# Designing a minibinder against a barstar domain-containing protein

The target is a barstar (barnase inhibitor) domain-containing protein, possibly just one domain of it: MEYSRIKAWVDEWGGRVDYVDYVKRNGDLGVLVAFSRILWPRFVEVGNCVLWDRAYEETNFNLWCDSLSGDARKIEATLNQLRVWQIVESGDAFDDKGAMEFLAACIAKSWKSALRAEFPGRSFDVRIVASEDGPIVTFSVESQ

The starting binder has 94 residues: SENLKELRKLMRKYPNGKPDNPEEWKAWQKLFEELLKKLKDDDDDDEDKEELMSIAATLIGLLSKYAKENPEAKKAADLLQKIVKELIKEADDD

The two are predicted to dock like this:
């Protein structure tokens, strides 16, 4: 189903517009560019881990390596997490939860494609984890 | 749980930022000290430990950006690291 805020706006215009027009009318270029970077991010290789470049800081990485005894998959899953509420707060609309899930699904699909493009010889487990505050997207290299 | 709710509240209040003053830093440290004490005492098994570790990871990442030049951020990050180690220890003990 179409997200209610977009549908209401389209209905207000008699259906002669669509979600692209919604973005033009209501969008912010800085937000659009930043979100595009979330969808198609840069990755770094550190030790045996592949990390979202935003997730990597040397001191923090070393701390997690120590804490997780060098378990690359656990380190990756821990560091590569993105909580969707970190980028947008849910409001009071009845379908805001569904919209947050849709965003997570899009991010997960985009990350899977981006990882395949950059590391074609490797397989990644990109997944969405439920939480009380909404979905979390993360990834780790697949075992095999 | 109350500790998990409080940590989320801190993250929402200051995404990508740091506290504005020493009192706010001390409040973070005190919350982390109290949580660590509860974990060590084994008095409270109601915490969702996987989610708590997950949020701790996010907060440590935020604080590590400041820890090199901010002693209060370093103290907070060190406390979160101890919390993570305690959570891992409890998972191993069953």
């Amino acid at each position: 189903m179409e997200y209610s805020r977009i549908k209401a706006w389209v209905d207000e215009w008699g259906g002669r517009v669509d979600y692209v027009d919604y973005v033009k009318r209501n969008g912010d270029l800085g937000v659009l560019v930043a979100f595009s970077r979330i969808l198609w991010p840069r990755f770094v290789e550190v030790g045996n881990c592949v990390l979202w470049d935003r997730a990597y800081e040397e001191t923090n990485f070393n701390l997690w390596c120590d804490s997780l005894s060098g378990d690359a998959r656990k380190i990756e899953a821990t560091l590569n997490q993105l909580r969707v509420w970190q980028i947008v707060e849910s409001g009071d609309a009845f379908d805001d939860k569904g919209a947050m899930e849709f965003l997570a699904a899009c991010i997960a699909k985009s990350w899977k494609s981006a990882l395949r493009a950059e590391f074609p010889g490797r397989s990644f487990d990109v997944r969405i984890v439920a939480s009380e505050d909404g979905p979390i997207v993360t990834f780790s290299v697949e075992s095999q | 749980s109350e500790n998990l709710k409080e940590l989320r509240k801190l993250m929402r209040k200051y995404p990508n930022g740091k506290p504005d003053n020493p009192e706010e830093w001390k409040a973070w440290q005190k919350l982390f000290e109290e949580l660590l004490k509860k974990l060590k005492d084994d008095d409270d098994d109601d915490e969702d430990k996987e989610e708590l570790m997950s949020i701790a990871a996010t907060l440590i990442g935020l604080l590590s950006k400041y820890a090199k030049e901010n002693p209060e951020a370093k103290k907070a990050a060190d406390l979160l690291q101890k919390i993570v180690k305690e959570l891992i220890k409890e998972a191993d003990d069953d």

The target's site includes a helical face bearing Asn60, Leu63, Trp64, Ser67 and Leu68, a stretch running from Gln81 through Arg83 and Trp85 to Glu89, and strands beside an acidic loop holding Glu132 and Asp133. The binder meets it with helices 1, 3 and 4.

All structures and binding effects here are computed predictions, and none is a measurement. Each round makes replacements in the template, the best design so far.

## Alanine 57 to aspartate

The binder's Ala57, in helix 3, rests against target Trp64. Does changing it to aspartate cost predicted affinity?

Yes, a great deal. The model finds no reliable placement for the binder, probably because a charge is costly to bury beside an aromatic ring.

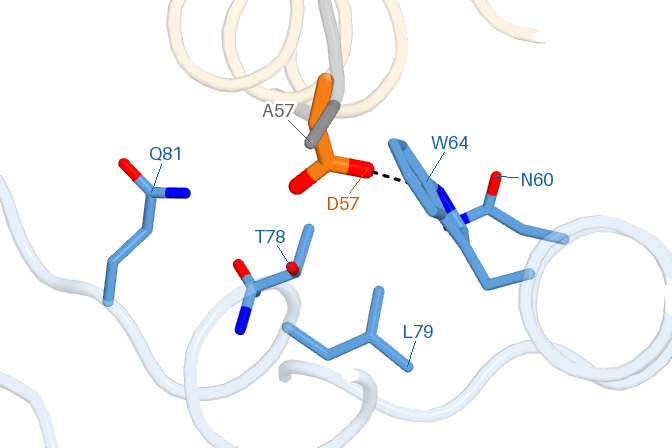
Alanine 57 to aspartate near target Asn60 and Trp64, with the old side chain gray, the new one orange and target residues blue. Only one of the repeated predictions is pictured each time, with dashes for its possible hydrogen bonds; the text follows the consensus of the predictions, so the two can differ.

## Isoleucine 88 to valine, glutamate 90 to lysine

In binder helix 4, Ile88 touches target Ser67, while Glu90 has no lasting partner on the target. With valine and lysine in their places, is predicted binding stronger, weaker or unchanged?

Essentially unchanged. Val88 only grazes Ser67 and Lys90 finds no partner, so the pair seems to alter little that matters.

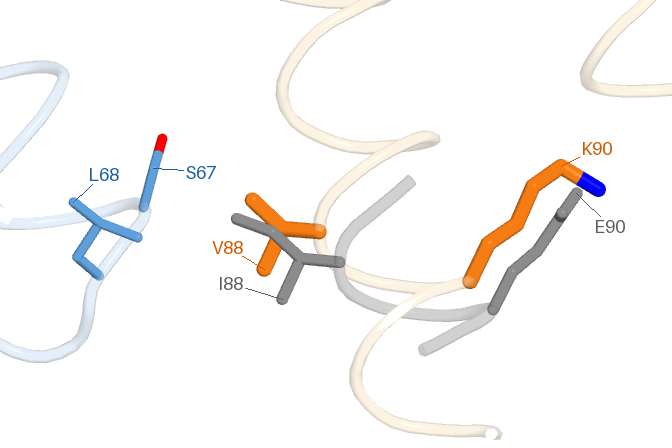
Isoleucine 88 to valine and glutamate 90 to lysine, with target Ser67 and Leu68.

## Alanine 91 to tyrosine

The binder's Ala91, in helix 4, makes no consistent target contact. What happens to predicted binding with tyrosine there?

It stays about level. The ring also fails to engage the target, which likely explains why its bulk adds nothing.

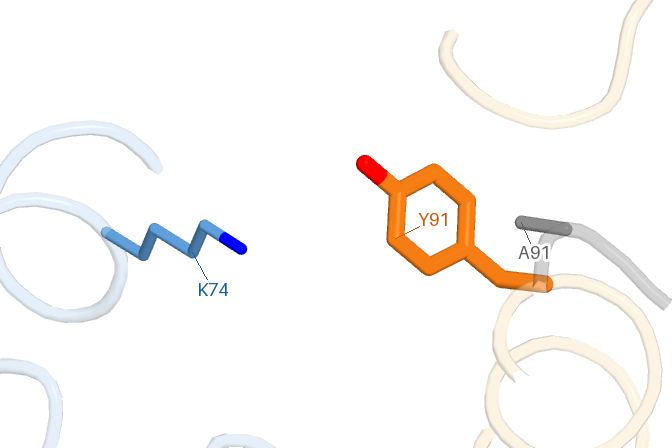
Alanine 91 to tyrosine, with target Lys74.

## Arginine 8 to proline, glutamate 51 to arginine

The binder's Arg8, in helix 1, forms salt bridges with target Glu132 and Asp133. Its Glu51, in helix 3, pairs with target Arg83 but lies near the like-charged Asp133. If they become proline and arginine, does predicted binding suffer?

No, it roughly holds. Pro8 still touches Asp133, and Arg51 takes over the bridge to Glu132. Binder Met11 gains target Arg83, while binder Arg12 loses its bridge to target Glu89. Gains and losses may cancel.

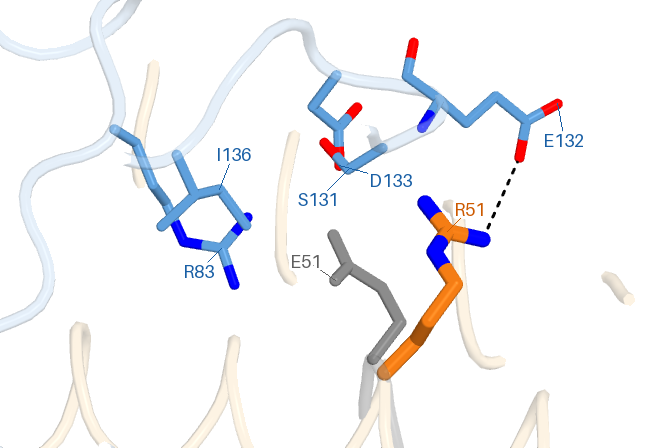
Glutamate 51 to arginine, with target Arg83, Glu132 and Asp133.

## Methionine 11 to arginine

The binder's Met11, in helix 1, lies against target Trp85. Does the arginine variant lose predicted affinity?

Yes, and no dependable bound arrangement emerges. The tryptophan probably suits methionine's flexible, nonpolar chain better than a charged group.

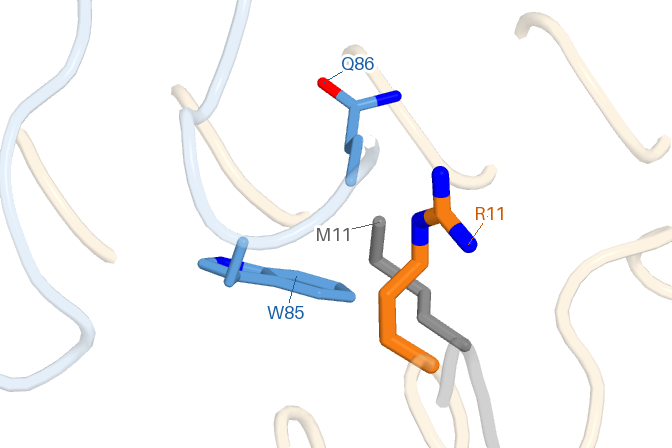
Methionine 11 to arginine, with target Trp85 and Gln86.

## Arginine 8 to lysine, arginine 12 to methionine

Like Arg8, the binder's Arg12 bridges to target Asp133; it also pairs with Glu89 and leans on Trp85. Do lysine at 8 and methionine at 12 make a stronger, weaker or similar predicted binder?

A similar one. Lys8 keeps the bridge to Asp133 but not Glu132, and Met12 touches Trp85 and Glu89. The lost bridges appear dispensable, perhaps because water competes for these charges.

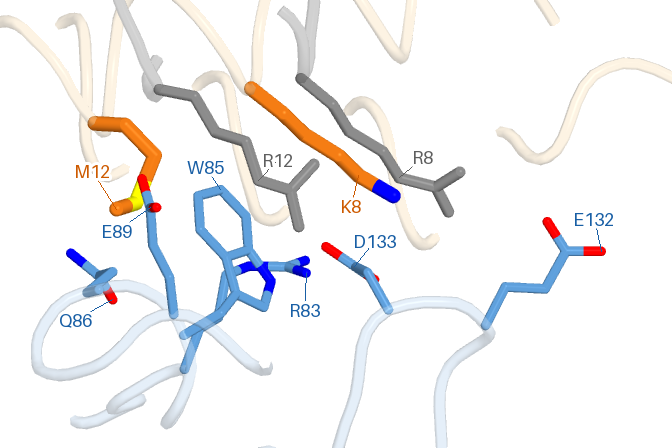
Arginine 8 to lysine and arginine 12 to methionine, with target Trp85, Glu89, Glu132 and Asp133.

## Arginine 8 to histidine

Suppose the binder's Arg8, partner of target Glu132 and Asp133, alone becomes histidine. How does predicted binding respond?

It hardly moves. His8 touches Asp133 and hydrogen-bonds to it, suggesting that this position needs no full positive charge.

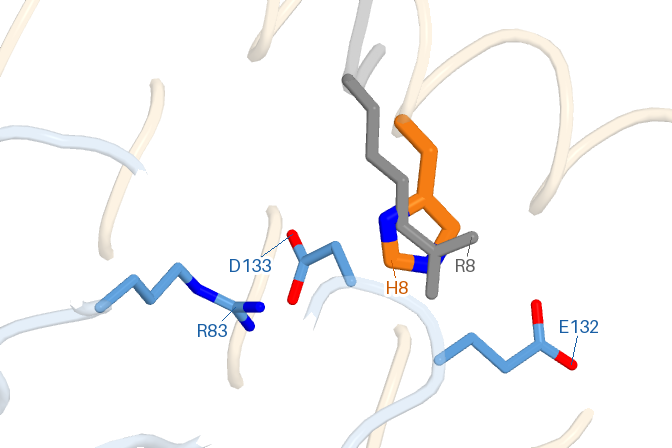
Arginine 8 to histidine, with target Glu132 and Asp133.

## Isoleucine 88 to valine

The binder's Ile88, against target Ser67, now becomes valine on its own. Would predicted binding suffer?

No, it holds about steady. Val88 still meets Ser67, so a slightly shorter nonpolar side chain seems sufficient.

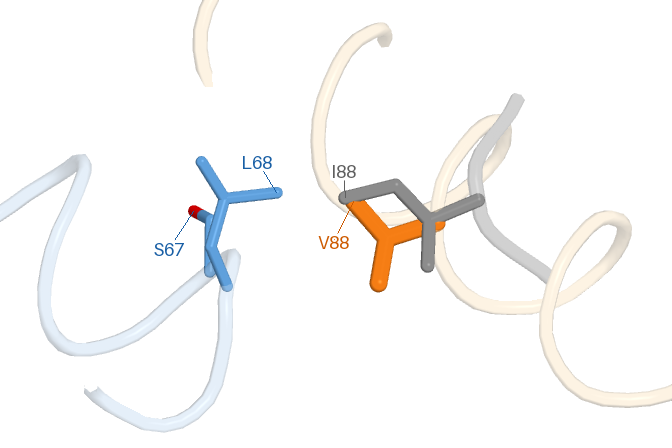
Isoleucine 88 to valine, with target Ser67 and Leu68.

## Glutamate 51 to isoleucine, serine 54 to glycine

In binder helix 3, Glu51 pairs with target Arg83 near Asp133, and Ser54 hydrogen-bonds to target Gln81 and Arg83. Does the variant with isoleucine and glycine lose predicted affinity?

No, it gains, and becomes the template. The binder shifts: Ile51 settles against target Val129 and Ile136, while Gly54 just brushes target Thr78, Gln81 and Arg83. Binder Glu50 gains a backbone hydrogen bond with target Gln81 and a salt bridge to Arg127. Binder Arg8 gives up target Glu132 and reaches Trp85.

Plausibly, isoleucine covers a nonpolar patch while glycine makes room for the shift, but neither replacement can be credited alone.

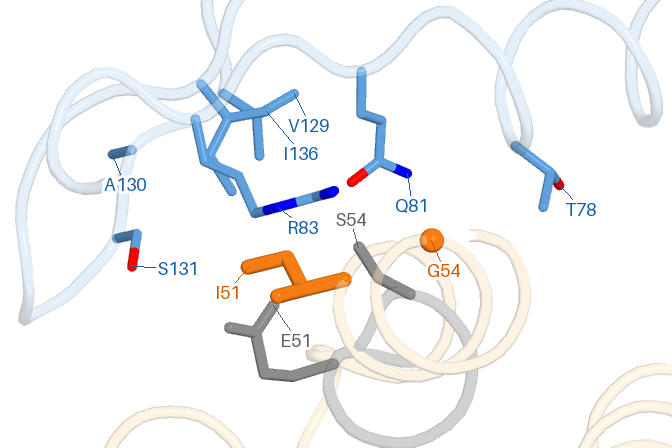
Glutamate 51 to isoleucine and serine 54 to glycine, with target Gln81, Arg83, Val129 and Ile136.

## Methionine 53 to lysine, valine 84 to isoleucine

The binder's Met53, in helix 3, touches target Trp64 and Leu68, and Val84, in helix 4, also meets Trp64. With lysine at 53 and isoleucine at 84, is predicted binding stronger, weaker or unchanged?

Weaker. Both still touch Trp64, but Lys53 loses Leu68. A charge in this nonpolar patch may be responsible, though crowding by isoleucine is also possible.

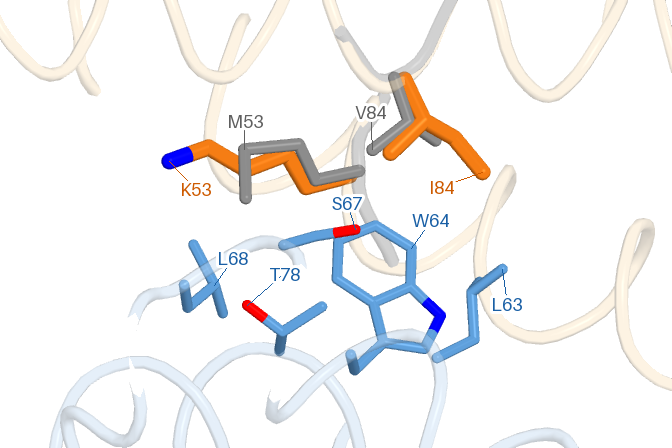
Methionine 53 to lysine and valine 84 to isoleucine, with target Trp64 and Leu68.

## Alanine 57 to serine

The binder's Ala57 now has a backbone hydrogen bond with target Asn60 as well as its contact with Trp64. What does serine do to predicted binding?

Binding is predicted to fall. Both contacts persist, so they do not explain the loss; burying a hydroxyl may be the cost.

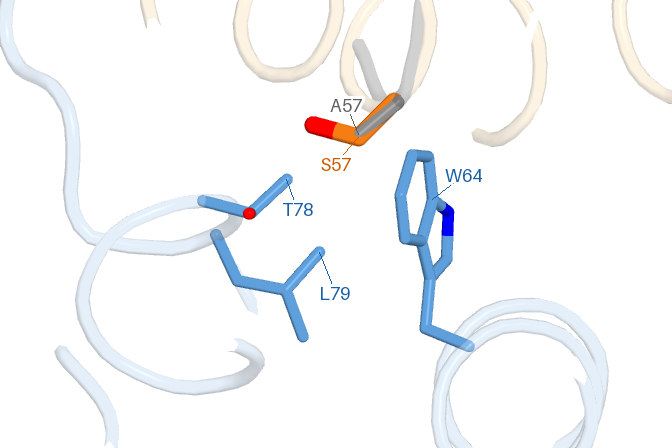
Alanine 57 to serine, with target Trp64, Thr78 and Leu79.

## Glutamine 81 to alanine

The binder's own Gln81, in helix 4, sits against target Leu63. If it is trimmed to alanine, does predicted binding suffer?

No, it improves, and this becomes the template. Ala81 keeps Leu63, while binder Ile60 gains target Asn60 and binder Ser64 gains target Glu57. Removing a long polar side chain may let the helices sit closer to the target.

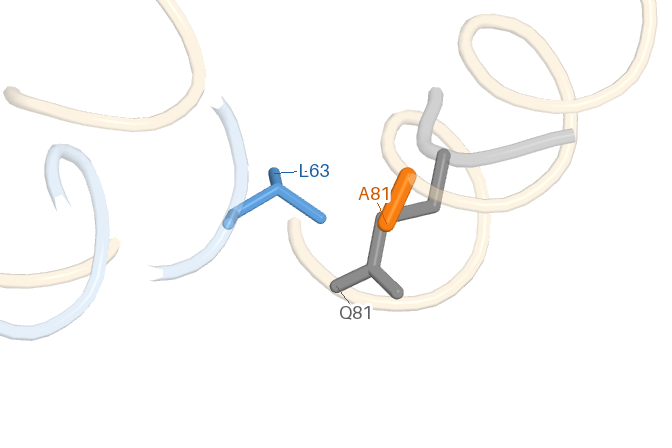
Binder glutamine 81 to alanine, with target Leu63.

## Isoleucine 88 to histidine

In this template, the binder's Ile88 touches target Ser67 and Leu68. Does the histidine variant lose predicted affinity?

Yes, heavily. Yet His88 keeps both contacts and hydrogen-bonds to target Ser69 and the backbone of Ser67, and binder Lys85 gains target Leu63. The contacts do not account for the drop; perhaps a polar ring suits Leu68 poorly.

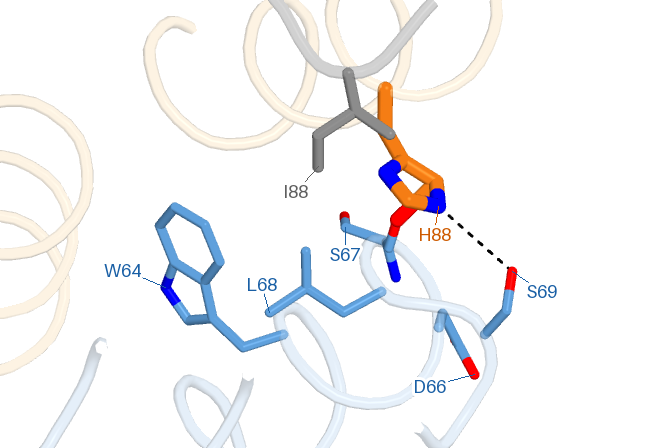
Isoleucine 88 to histidine, with target Ser67, Leu68 and Ser69.

## Isoleucine 88 to asparagine

Now the binder's Ile88, beside target Ser67 and Leu68, becomes asparagine. Is that a stronger, weaker or similar predicted binder?

A weaker one. Asn88 keeps Ser67 but loses Leu68, although binder Met11 gains target Gln86. Taken with valine and histidine, this suggests that position 88 prefers nonpolar side chains.

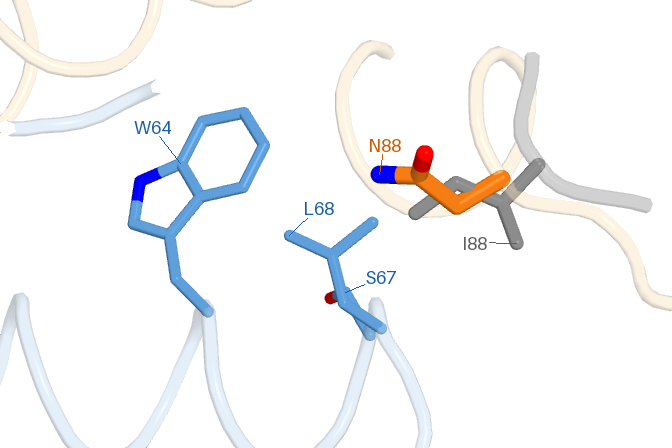
Isoleucine 88 to asparagine, with target Trp64, Ser67 and Leu68.

## Isoleucine 60 to histidine

The binder's Ile60, in helix 3, contacts target Asn60 and Leu63. What happens to predicted binding with histidine there?

It rises, and this variant becomes the template. His60 keeps both neighbours, adds target Thr59 and hydrogen-bonds to Asn60. Binder Ser64 also reaches Thr59, and binder Met11 gains target Arg83 and Gln86. This partly polar surface likely suits a ring that can both pack and hydrogen-bond.

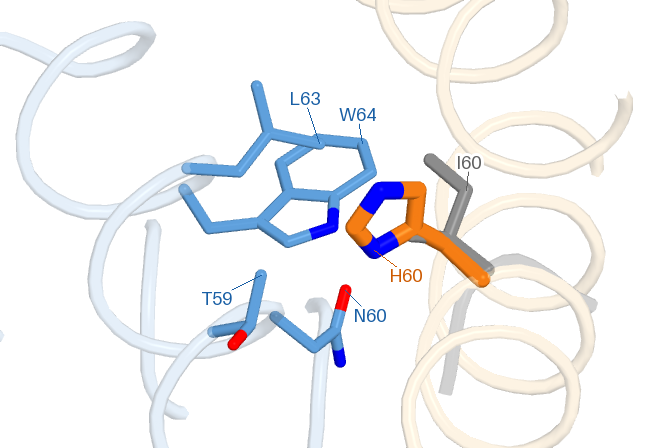
Isoleucine 60 to histidine, with target Thr59, Asn60 and Leu63.

## Alanine 57 to serine, with His60 present

The binder's Ala57 still meets target Asn60 and Trp64. Would serine hurt predicted binding in this template?

Yes. Ser57 adds hydrogen bonds to Asn60 and Trp64, while binder Ser64 loses target Glu57. The new bonds apparently do not repay the cost of taking a hydroxyl out of water.

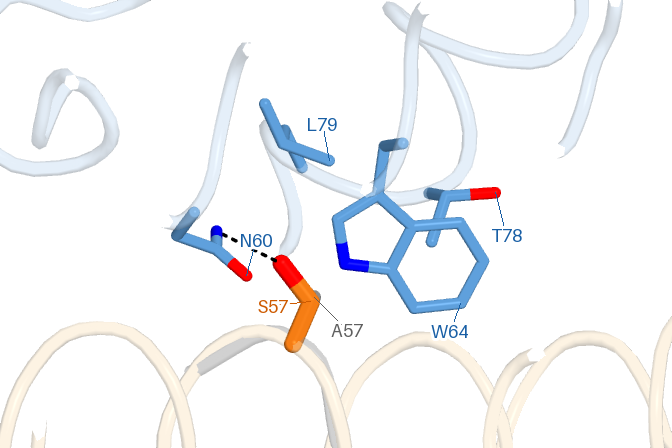
Alanine 57 to serine, with target Asn60 and Trp64.

## Glutamate 47 to valine, alanine 57 to serine

The binder's Glu47 lies in a loop without a regular target partner, and Ala57 remains against target Asn60 and Trp64. With valine and serine in their places, is predicted affinity lost?

Yes, it is. Val47 engages nothing on the target, and Ser57 forms the same hydrogen bonds as before. Binder Met11 loses target Arg83, and binder Ser64 loses target Glu57. Serine is the likely cause, since it lowers predicted binding on its own.

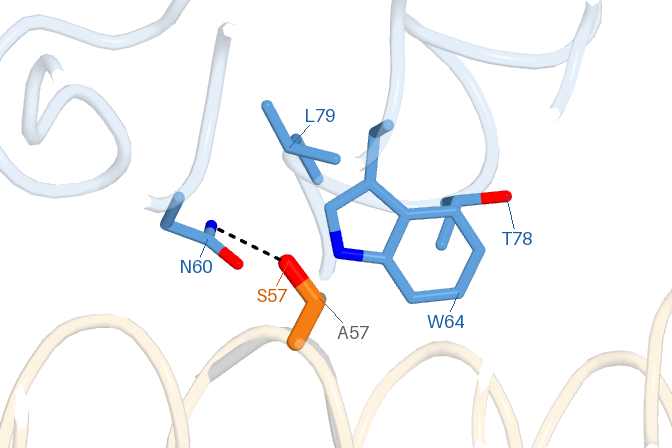
Alanine 57 to serine, with target Asn60, Trp64, Thr78 and Leu79.

## The resulting design

The best design carries glutamate 51 to isoleucine, serine 54 to glycine, glutamine 81 to alanine and isoleucine 60 to histidine. It is predicted to bind far better than the start, with a confidently modelled interface.

Its sequence is: SENLKELRKLMRKYPNGKPDNPEEWKAWQKLFEELLKKLKDDDDDDEDKEILMGIAATLHGLLSKYAKENPEAKKAADLLAKIVKELIKEADDD

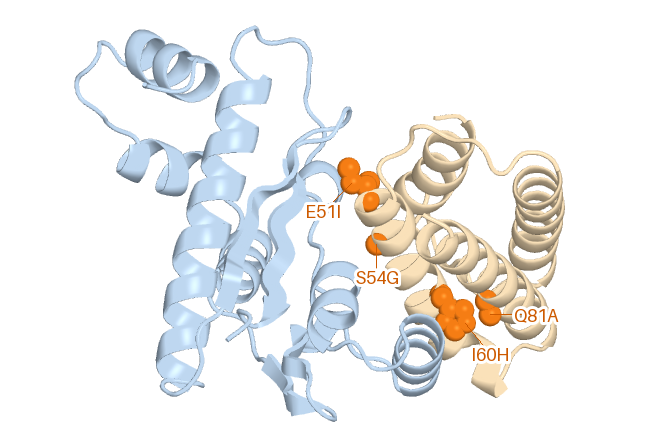
The final complex, with the target pale blue, the binder pale orange and side chains that differ from the start as orange spheres.

## What this target wants

The predictions favor a nonpolar cover over target Leu63, Trp64 and Leu68. On the binder, that means alanine at 57 and 81, isoleucine or possibly valine at 88, and retaining Met53 and Val84, which were only changed together. Histidine at binder position 60 suits the more polar edge at target Thr59 and Asn60.

Elsewhere, they favor binder Met11 against target Trp85, and binder Ile51, paired with Gly54, against target Val129 and Ile136. In that arrangement binder Glu50 reaches target Arg127. Binder positions 8 and 12 appear tolerant despite their salt bridges, and the replacements tried at 90 and 91 bring no predicted gain.

The predictions argue against arginine at binder position 11 and against polar or charged side chains at 57 and 88, even where these offer new hydrogen bonds.